# Swapping side chains on a minibinder for RstB2

The starting design was a helical minibinder of 73 residues, modelled with two helices lying against the RstB2 protein of Photobacterium leiognathi. All structures and binding outcomes here were computed, and none was tested experimentally.

Target sequence: MRFVIFGASSSKGKAKNTGKDYEINTMLVGRSVREWQNDNGKCIGYGQQTTEIQFNPSEALIKKLEDTAFPIIGELITELNPENPQENIVTDFKVCWSIWDANPENNKK

Starting binder: SVEMLLAQLAPAMIGLMFAATENEDDPDVQRTFDRLQAQYVRARAGRDPRDLRATIRDIRRAVREIAEARRRQ

The predicted pose of the binder on its target:
Amino acid sequence: MRFVIFGASSSKGKAKNTGKDYEINTMLVGRSVREWQNDNGKCIGYGQQTTEIQFNPSEALIKKLEDTAFPIIGELITELNPENPQENIVTDFKVCWSIWDANPENNKK
Amino acid sequence: SVEMLLAQLAPAMIGLMFAATENEDDPDVQRTFDRLQAQYVRARAGRDPRDLRATIRDIRRAVREIAEARRRQ
């Protein structure tokens, strides 16, 4: 399944109150603004919104993120998070199409 | 101006990207995306105001029609 991917962020630091290290790694995946209709009314959406999905910040994935011209249409590759098996974590992605990069090599499937 | 048209073109194309990913199983939508992304690439590279305006119009219309058809299902 393909998604619009706007980008990703990786943040690290120490929490002020506890001194504990933290790391937050999220991919920004887009979706259309929610719409609905029923007997009492309707909601028409305009534009897009984002959701966040956790990713595993391997050296290979970070390099791919740095080399990618977002936004893209891409496929996400996920695995179960071994520290929380009820969650999926992104381990890789495939660039299917990039709005800024018209190179035929990047548009191959 | 060409720069103003380029600034309008990118958001329109993003809308078409969403239409394509949200309608993966609809071959008419996928054919529309393939045609209009090629037009988008040519219009962006060519920077001709007439091509840019036509492309913006064509993309916006396609996105609206896809959204309306989906709501009726």

On the binder's first helix, Met13, Ile14, Met17 and Phe18 covered a largely hydrophobic target surface that included Val4, Phe6, Ile73, Trp97 and Ile99. Binder Glu22 and Glu24 made polar contacts with target Ser32 and Arg2, respectively. The second helix ran past target Trp97 and the loop after it. Each candidate carried one or two binder swaps made on the running best.

## p.Thr21Val and p.Gln37Lys

Thr21, on the first helix, touched target Arg2, Phe3 and Ile73, while Gln37, on the second, hydrogen-bonded and packed against target Trp97. Together the swaps improved predicted target engagement, and this candidate became the running best.

Val21 added target Val4, Lys37 kept only the packing, and binder Arg44 gained a hydrogen bond to the target's Trp100 backbone. Trading a hydroxyl for a methyl plausibly suited the greasy patch, though neither swap could be credited alone.

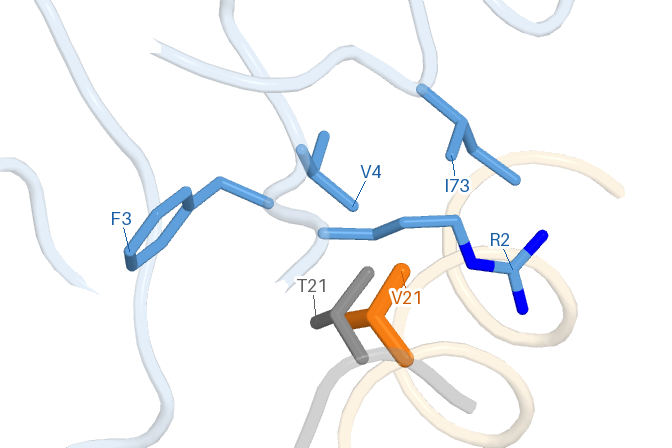
p.Thr21Val beside target Arg2, Phe3, Val4 and Ile73, with the old side chain gray, the new one orange and target residues blue. Each close-up shows one of several predicted models, with close polar atoms joined by dashes; the text follows the consensus of the predictions, so the two can differ.

## p.Val41Tyr

Val41, on the second helix, rested against the target's loop residues Ala102 and Pro104. Modelled binding was severely impaired. Tyrosine added a hydrogen bond to target Trp97, but binder Ile14, Val21 and Arg44 each lost a contact, suggesting that the bulky ring shifted the binder.

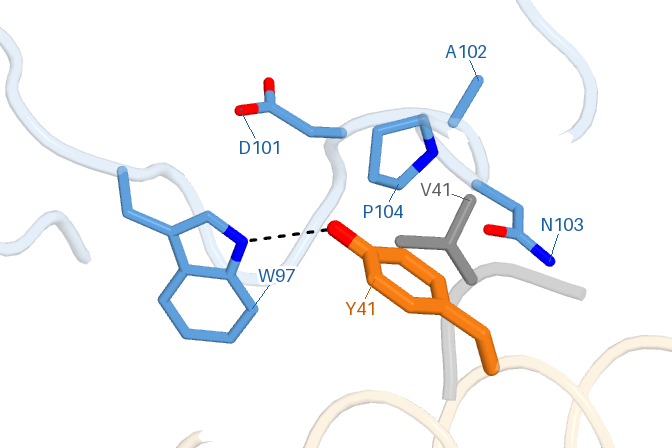
p.Val41Tyr with target Trp97, Ala102 and Pro104.

## p.Val21Thr and p.Lys37Leu

Val21 contacted target Arg2, Phe3, Val4 and Ile73, and Lys37 lay against target Trp97. Next to the running best, this candidate was predicted to bind far worse. Threonine gave up target Val4. Leucine reached target Pro104 and Asn107, while binder Val41 lost its contact with that proline. Either swap could have been responsible.

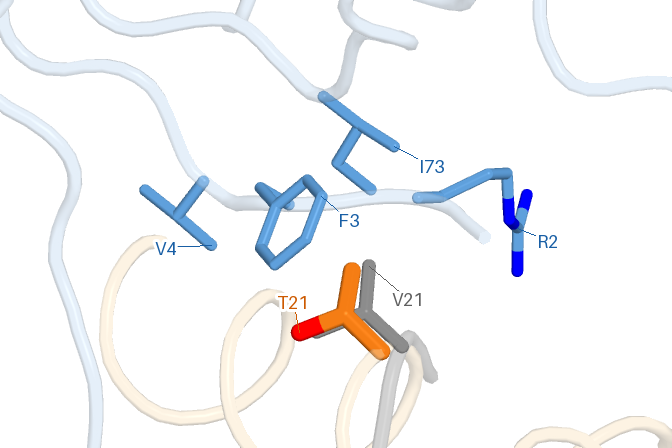
p.Val21Thr with target Arg2, Phe3, Val4 and Ile73.

## p.Val21Lys

Val21 sat against the target's first strand and Ile73. Lysine there was predicted to reduce affinity sharply. No reliable bound arrangement emerged, perhaps because a long, positive side chain suited neither the hydrophobic patch nor nearby target Arg2.

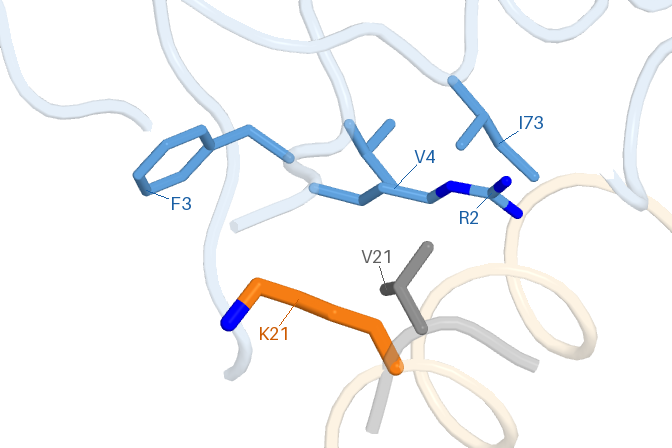
p.Val21Lys with target Arg2, Phe3, Val4 and Ile73.

## p.Ile14Phe

Ile14, on the first helix, touched target Phe6, Pro71 and Ile99. For this candidate, computed affinity declined. Phenylalanine retained only the proline contact, so a flat ring probably fitted less well than a branched chain.

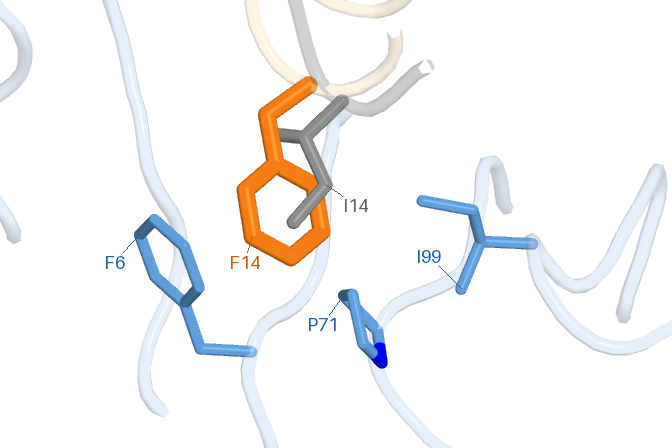
p.Ile14Phe with target Phe6, Pro71 and Ile99.

## p.Val21Ser and p.Arg44Lys

Val21 reached from target Arg2 to Ile73. Arg44, on the second helix, lay on target Trp100 and hydrogen-bonded to the backbone of Ile99, Trp100 and Asp101. The pair greatly reduced predicted engagement.

Serine lost target Val4 and Ile73, and lysine only grazed the loop. Binder Glu24 also came near the like-charged target Glu75. Both swaps gave up contacts, and their costs could not be separated.

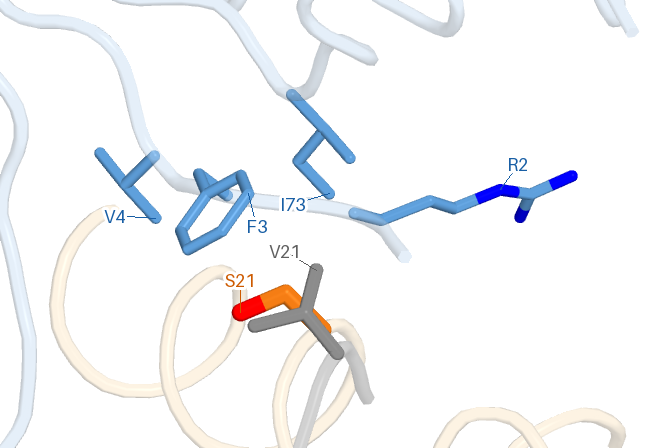
p.Val21Ser with target Arg2, Phe3, Val4 and Ile73.

## p.Ala20Tyr and p.Lys37Asn

Ala20, on the first helix, only brushed target Arg2, and Lys37 leaned on target Trp97. Predicted binding was heavily impaired. Tyr20 hydrogen-bonded to that arginine and touched target Ile73 and Lys109, while Asn37 hydrogen-bonded to the tryptophan. However, binder Gln30, Tyr40 and Arg44 each lost an interaction, so the additions may have disturbed the existing fit.

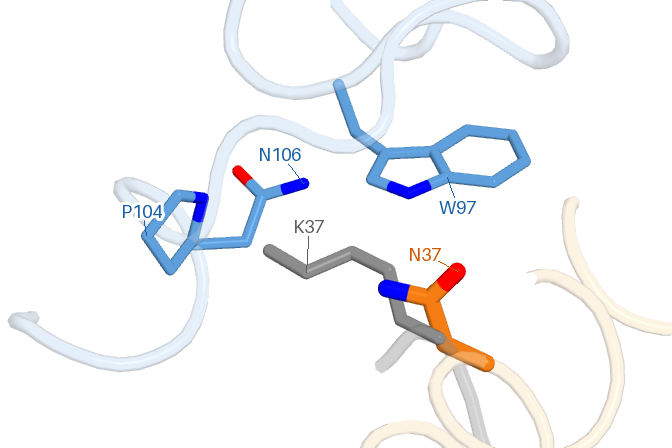
p.Lys37Asn with target Trp97, Pro104 and Asn106.

## p.Phe18Ile

Phe18, on the first helix, covered target Val4, Phe6, Gly30, Arg31 and Gln48. This candidate was predicted to bind better and became the running best, retaining Val21 and Lys37.

Isoleucine kept every partner except Phe6, and Arg71, on the binder's third helix, gained packing against target Ile44. The smaller side chain may have let the binder settle closer, though the contacts did not establish this.

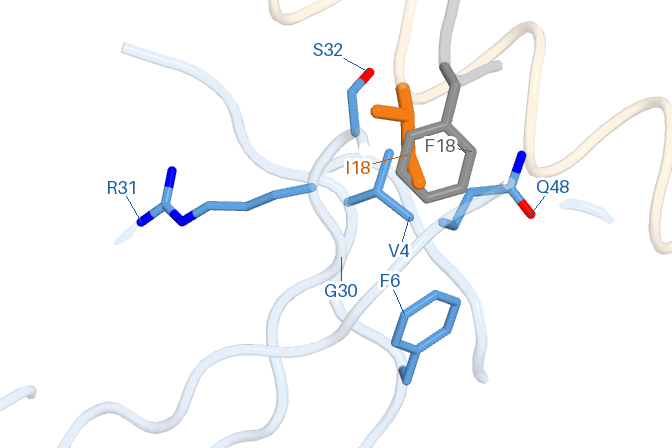
p.Phe18Ile with target Val4, Phe6, Gly30, Arg31 and Gln48.

## p.Met13Trp and p.Lys37Asp

Met13, on the first helix, touched target Trp97 and Ile99, and Lys37 shared that tryptophan. The swaps were predicted to reduce affinity drastically, and the model could not place the binder with confidence. Crowding at 13, a short acidic side chain at 37, or both might have been the cause.

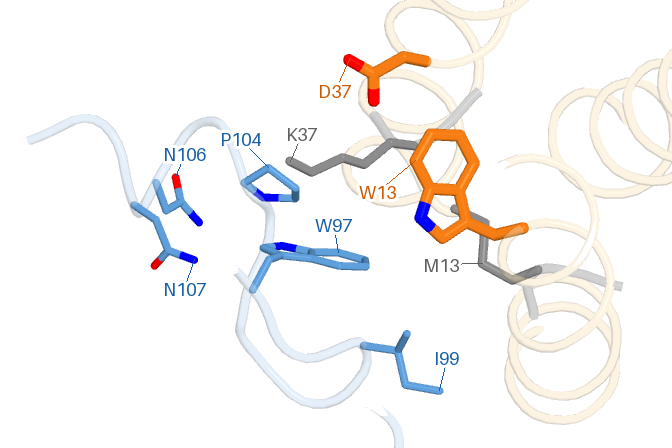
p.Met13Trp and p.Lys37Asp with target Trp97, Ile99 and Pro104.

## p.Glu22Val

Glu22, on the first helix, hydrogen-bonded to both the backbone and side chain of target Ser32. With valine, computed affinity fell steeply. The new residue hardly reached the serine, and binder Glu24 stopped packing against target Arg2. The missing hydrogen bonds were the likely cost.

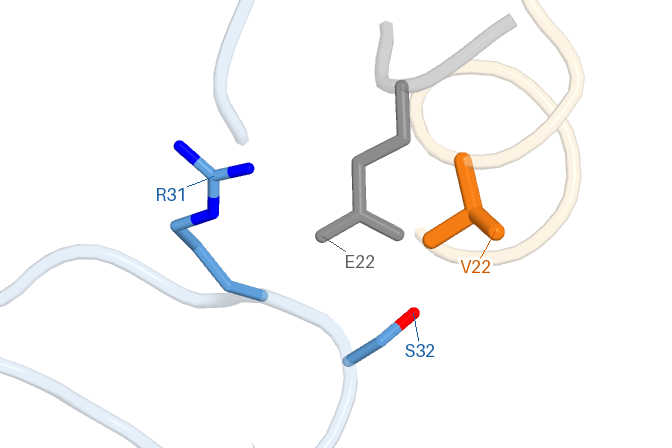
p.Glu22Val with target Arg31 and Ser32.

## p.Val21Phe

Val21 nestled among target Arg2, Phe3, Val4 and Ile73. Phenylalanine greatly reduced predicted engagement and left no dependable docking. The site apparently needed compactness as well as hydrophobicity.

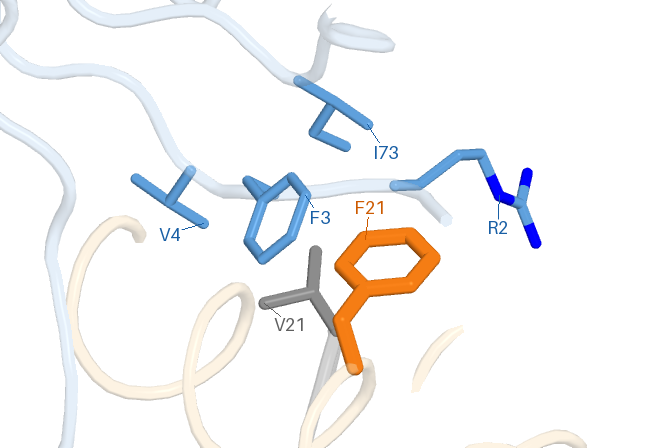
p.Val21Phe with target Arg2, Phe3, Val4 and Ile73.

## p.Arg44Gln

Arg44 packed against target Trp100 and hydrogen-bonded to the backbone there and at Ile99. Modelled binding was impaired. Glutamine made only glancing contact, as lysine had, suggesting that the loop needed arginine's combination of reach and multiple hydrogen-bond donors.

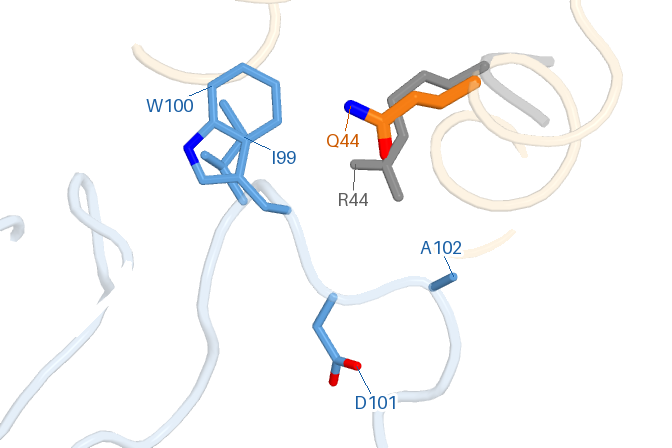
p.Arg44Gln with target Ile99, Trp100 and Asp101.

## p.Phe33Val

Phe33, on the second helix, rested on target Ile73. Next to the running best, this candidate was expected to bind much worse. Valine held no consistent target contact, and binder Ile14 and Ile18 lost some packing, despite gains by Met17 and Arg71. The ring may have helped seat the neighboring helix.

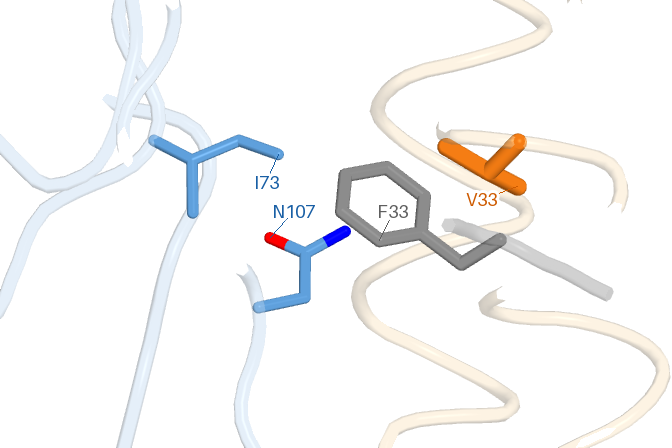
p.Phe33Val with target Ile73 and Asn107.

## p.Glu22Ile

Glu22 held target Ser32 through its side chain and backbone. Isoleucine was predicted to reduce affinity substantially. It packed against the serine, while binder Arg71 lost target Ile44. As with valine, a nonpolar side chain seemed a poor substitute for hydrogen bonding.

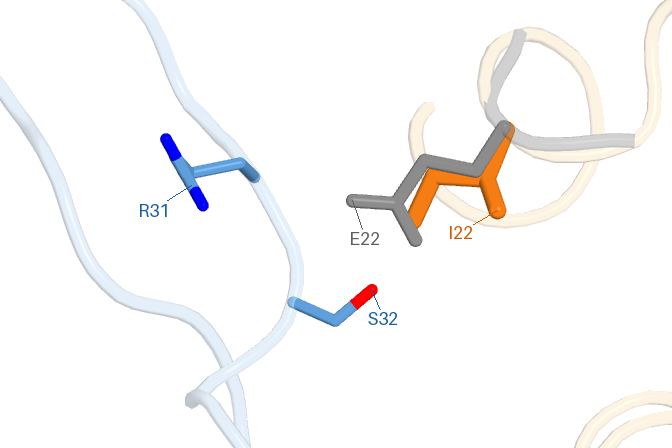
p.Glu22Ile with target Arg31 and Ser32.

## p.Lys37Met

Lys37 lay along target Trp97. For this candidate, predicted affinity declined. Methionine kept that contact and added target Pro104, so the contacts did not explain the result. Lysine's charge may have mattered at this position.

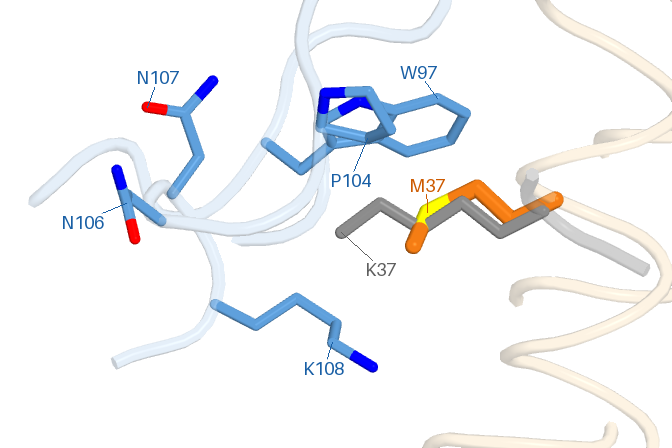
p.Lys37Met with target Trp97, Pro104 and Asn107.

## p.Glu22Gln and p.Arg71Leu

Glu22 hydrogen-bonded to target Ser32. Arg71 formed a salt bridge with target Glu35, touched Ile44 and hydrogen-bonded to the Gly45 backbone. The pair reduced predicted engagement.

Glutamine preserved the serine bonds, whereas leucine merely packed against target Glu35 and Trp36. The lost arginine interactions were the likelier cause, although neither swap was tried alone.

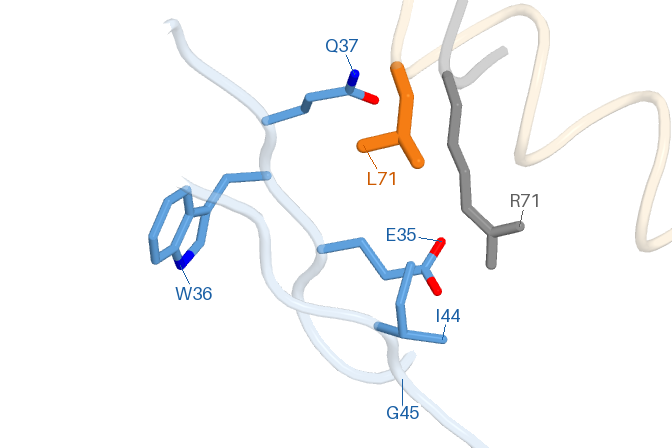
p.Arg71Leu with target Glu35, Trp36, Ile44 and Gly45.

## p.Met17Glu and p.Glu22Phe

Met17 sat centrally against target Val4, Ile72, Ile73, Trp97 and Ile99, and Glu22 bonded to target Ser32. Predicted binding was severely impaired, with no trustworthy placement of the binder. Burying a charge at 17 and removing the polar group at 22 were both plausible causes.

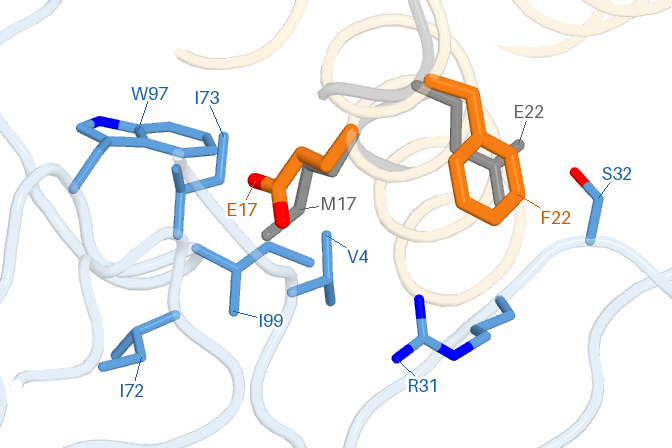
p.Met17Glu and p.Glu22Phe, overlaid on the earlier design's pose, with target Val4, Ser32, Ile73, Trp97 and Ile99.

## The overall best design

The best design combined p.Phe18Ile, p.Thr21Val and p.Gln37Lys. It was predicted to bind far better than the starting design, with a confidently modelled interface.

Final binder: SVEMLLAQLAPAMIGLMIAAVENEDDPDVQRTFDRLKAQYVRARAGRDPRDLRATIRDIRRAVREIAEARRRQ

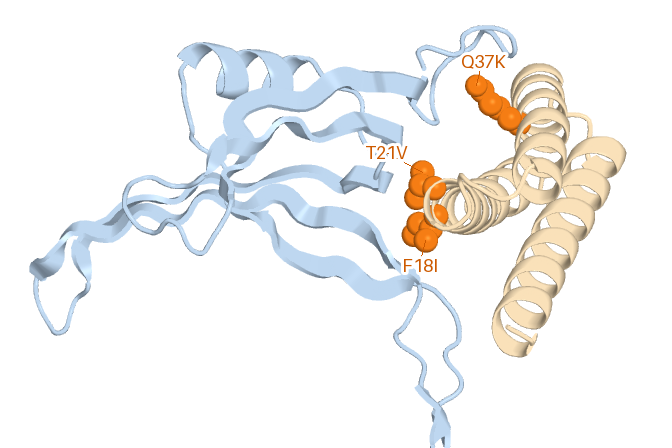
The whole final complex, with the target pale blue, the binder pale orange and the side chains that differ from the start as orange spheres.

## What RstB2 wanted from a binder

The predictions favored closely fitting aliphatic side chains against the target's hydrophobic strands: binder Met13, Ile14, Met17, Ile18 and Val21, although the two methionines were never changed alone. Isoleucine or valine fared better than an aromatic ring at 14, 18, 21 and 41, whereas position 33 did better with its ring on target Ile73. Beside target Trp97, binder Tyr40 supplied packing, and lysine was preferred to methionine at 37.

Around that core, the models favored polar partners: binder Glu22 for target Ser32, Arg44 for the backbone of target Ile99 and Trp100, and probably Arg71 for target Glu35 and Gly45. Binder Glu24, never swapped, paired with target Arg2. The predictions argued against charge or bulk at 21, nonpolar residues at 22, and new contacts that came at the expense of existing ones.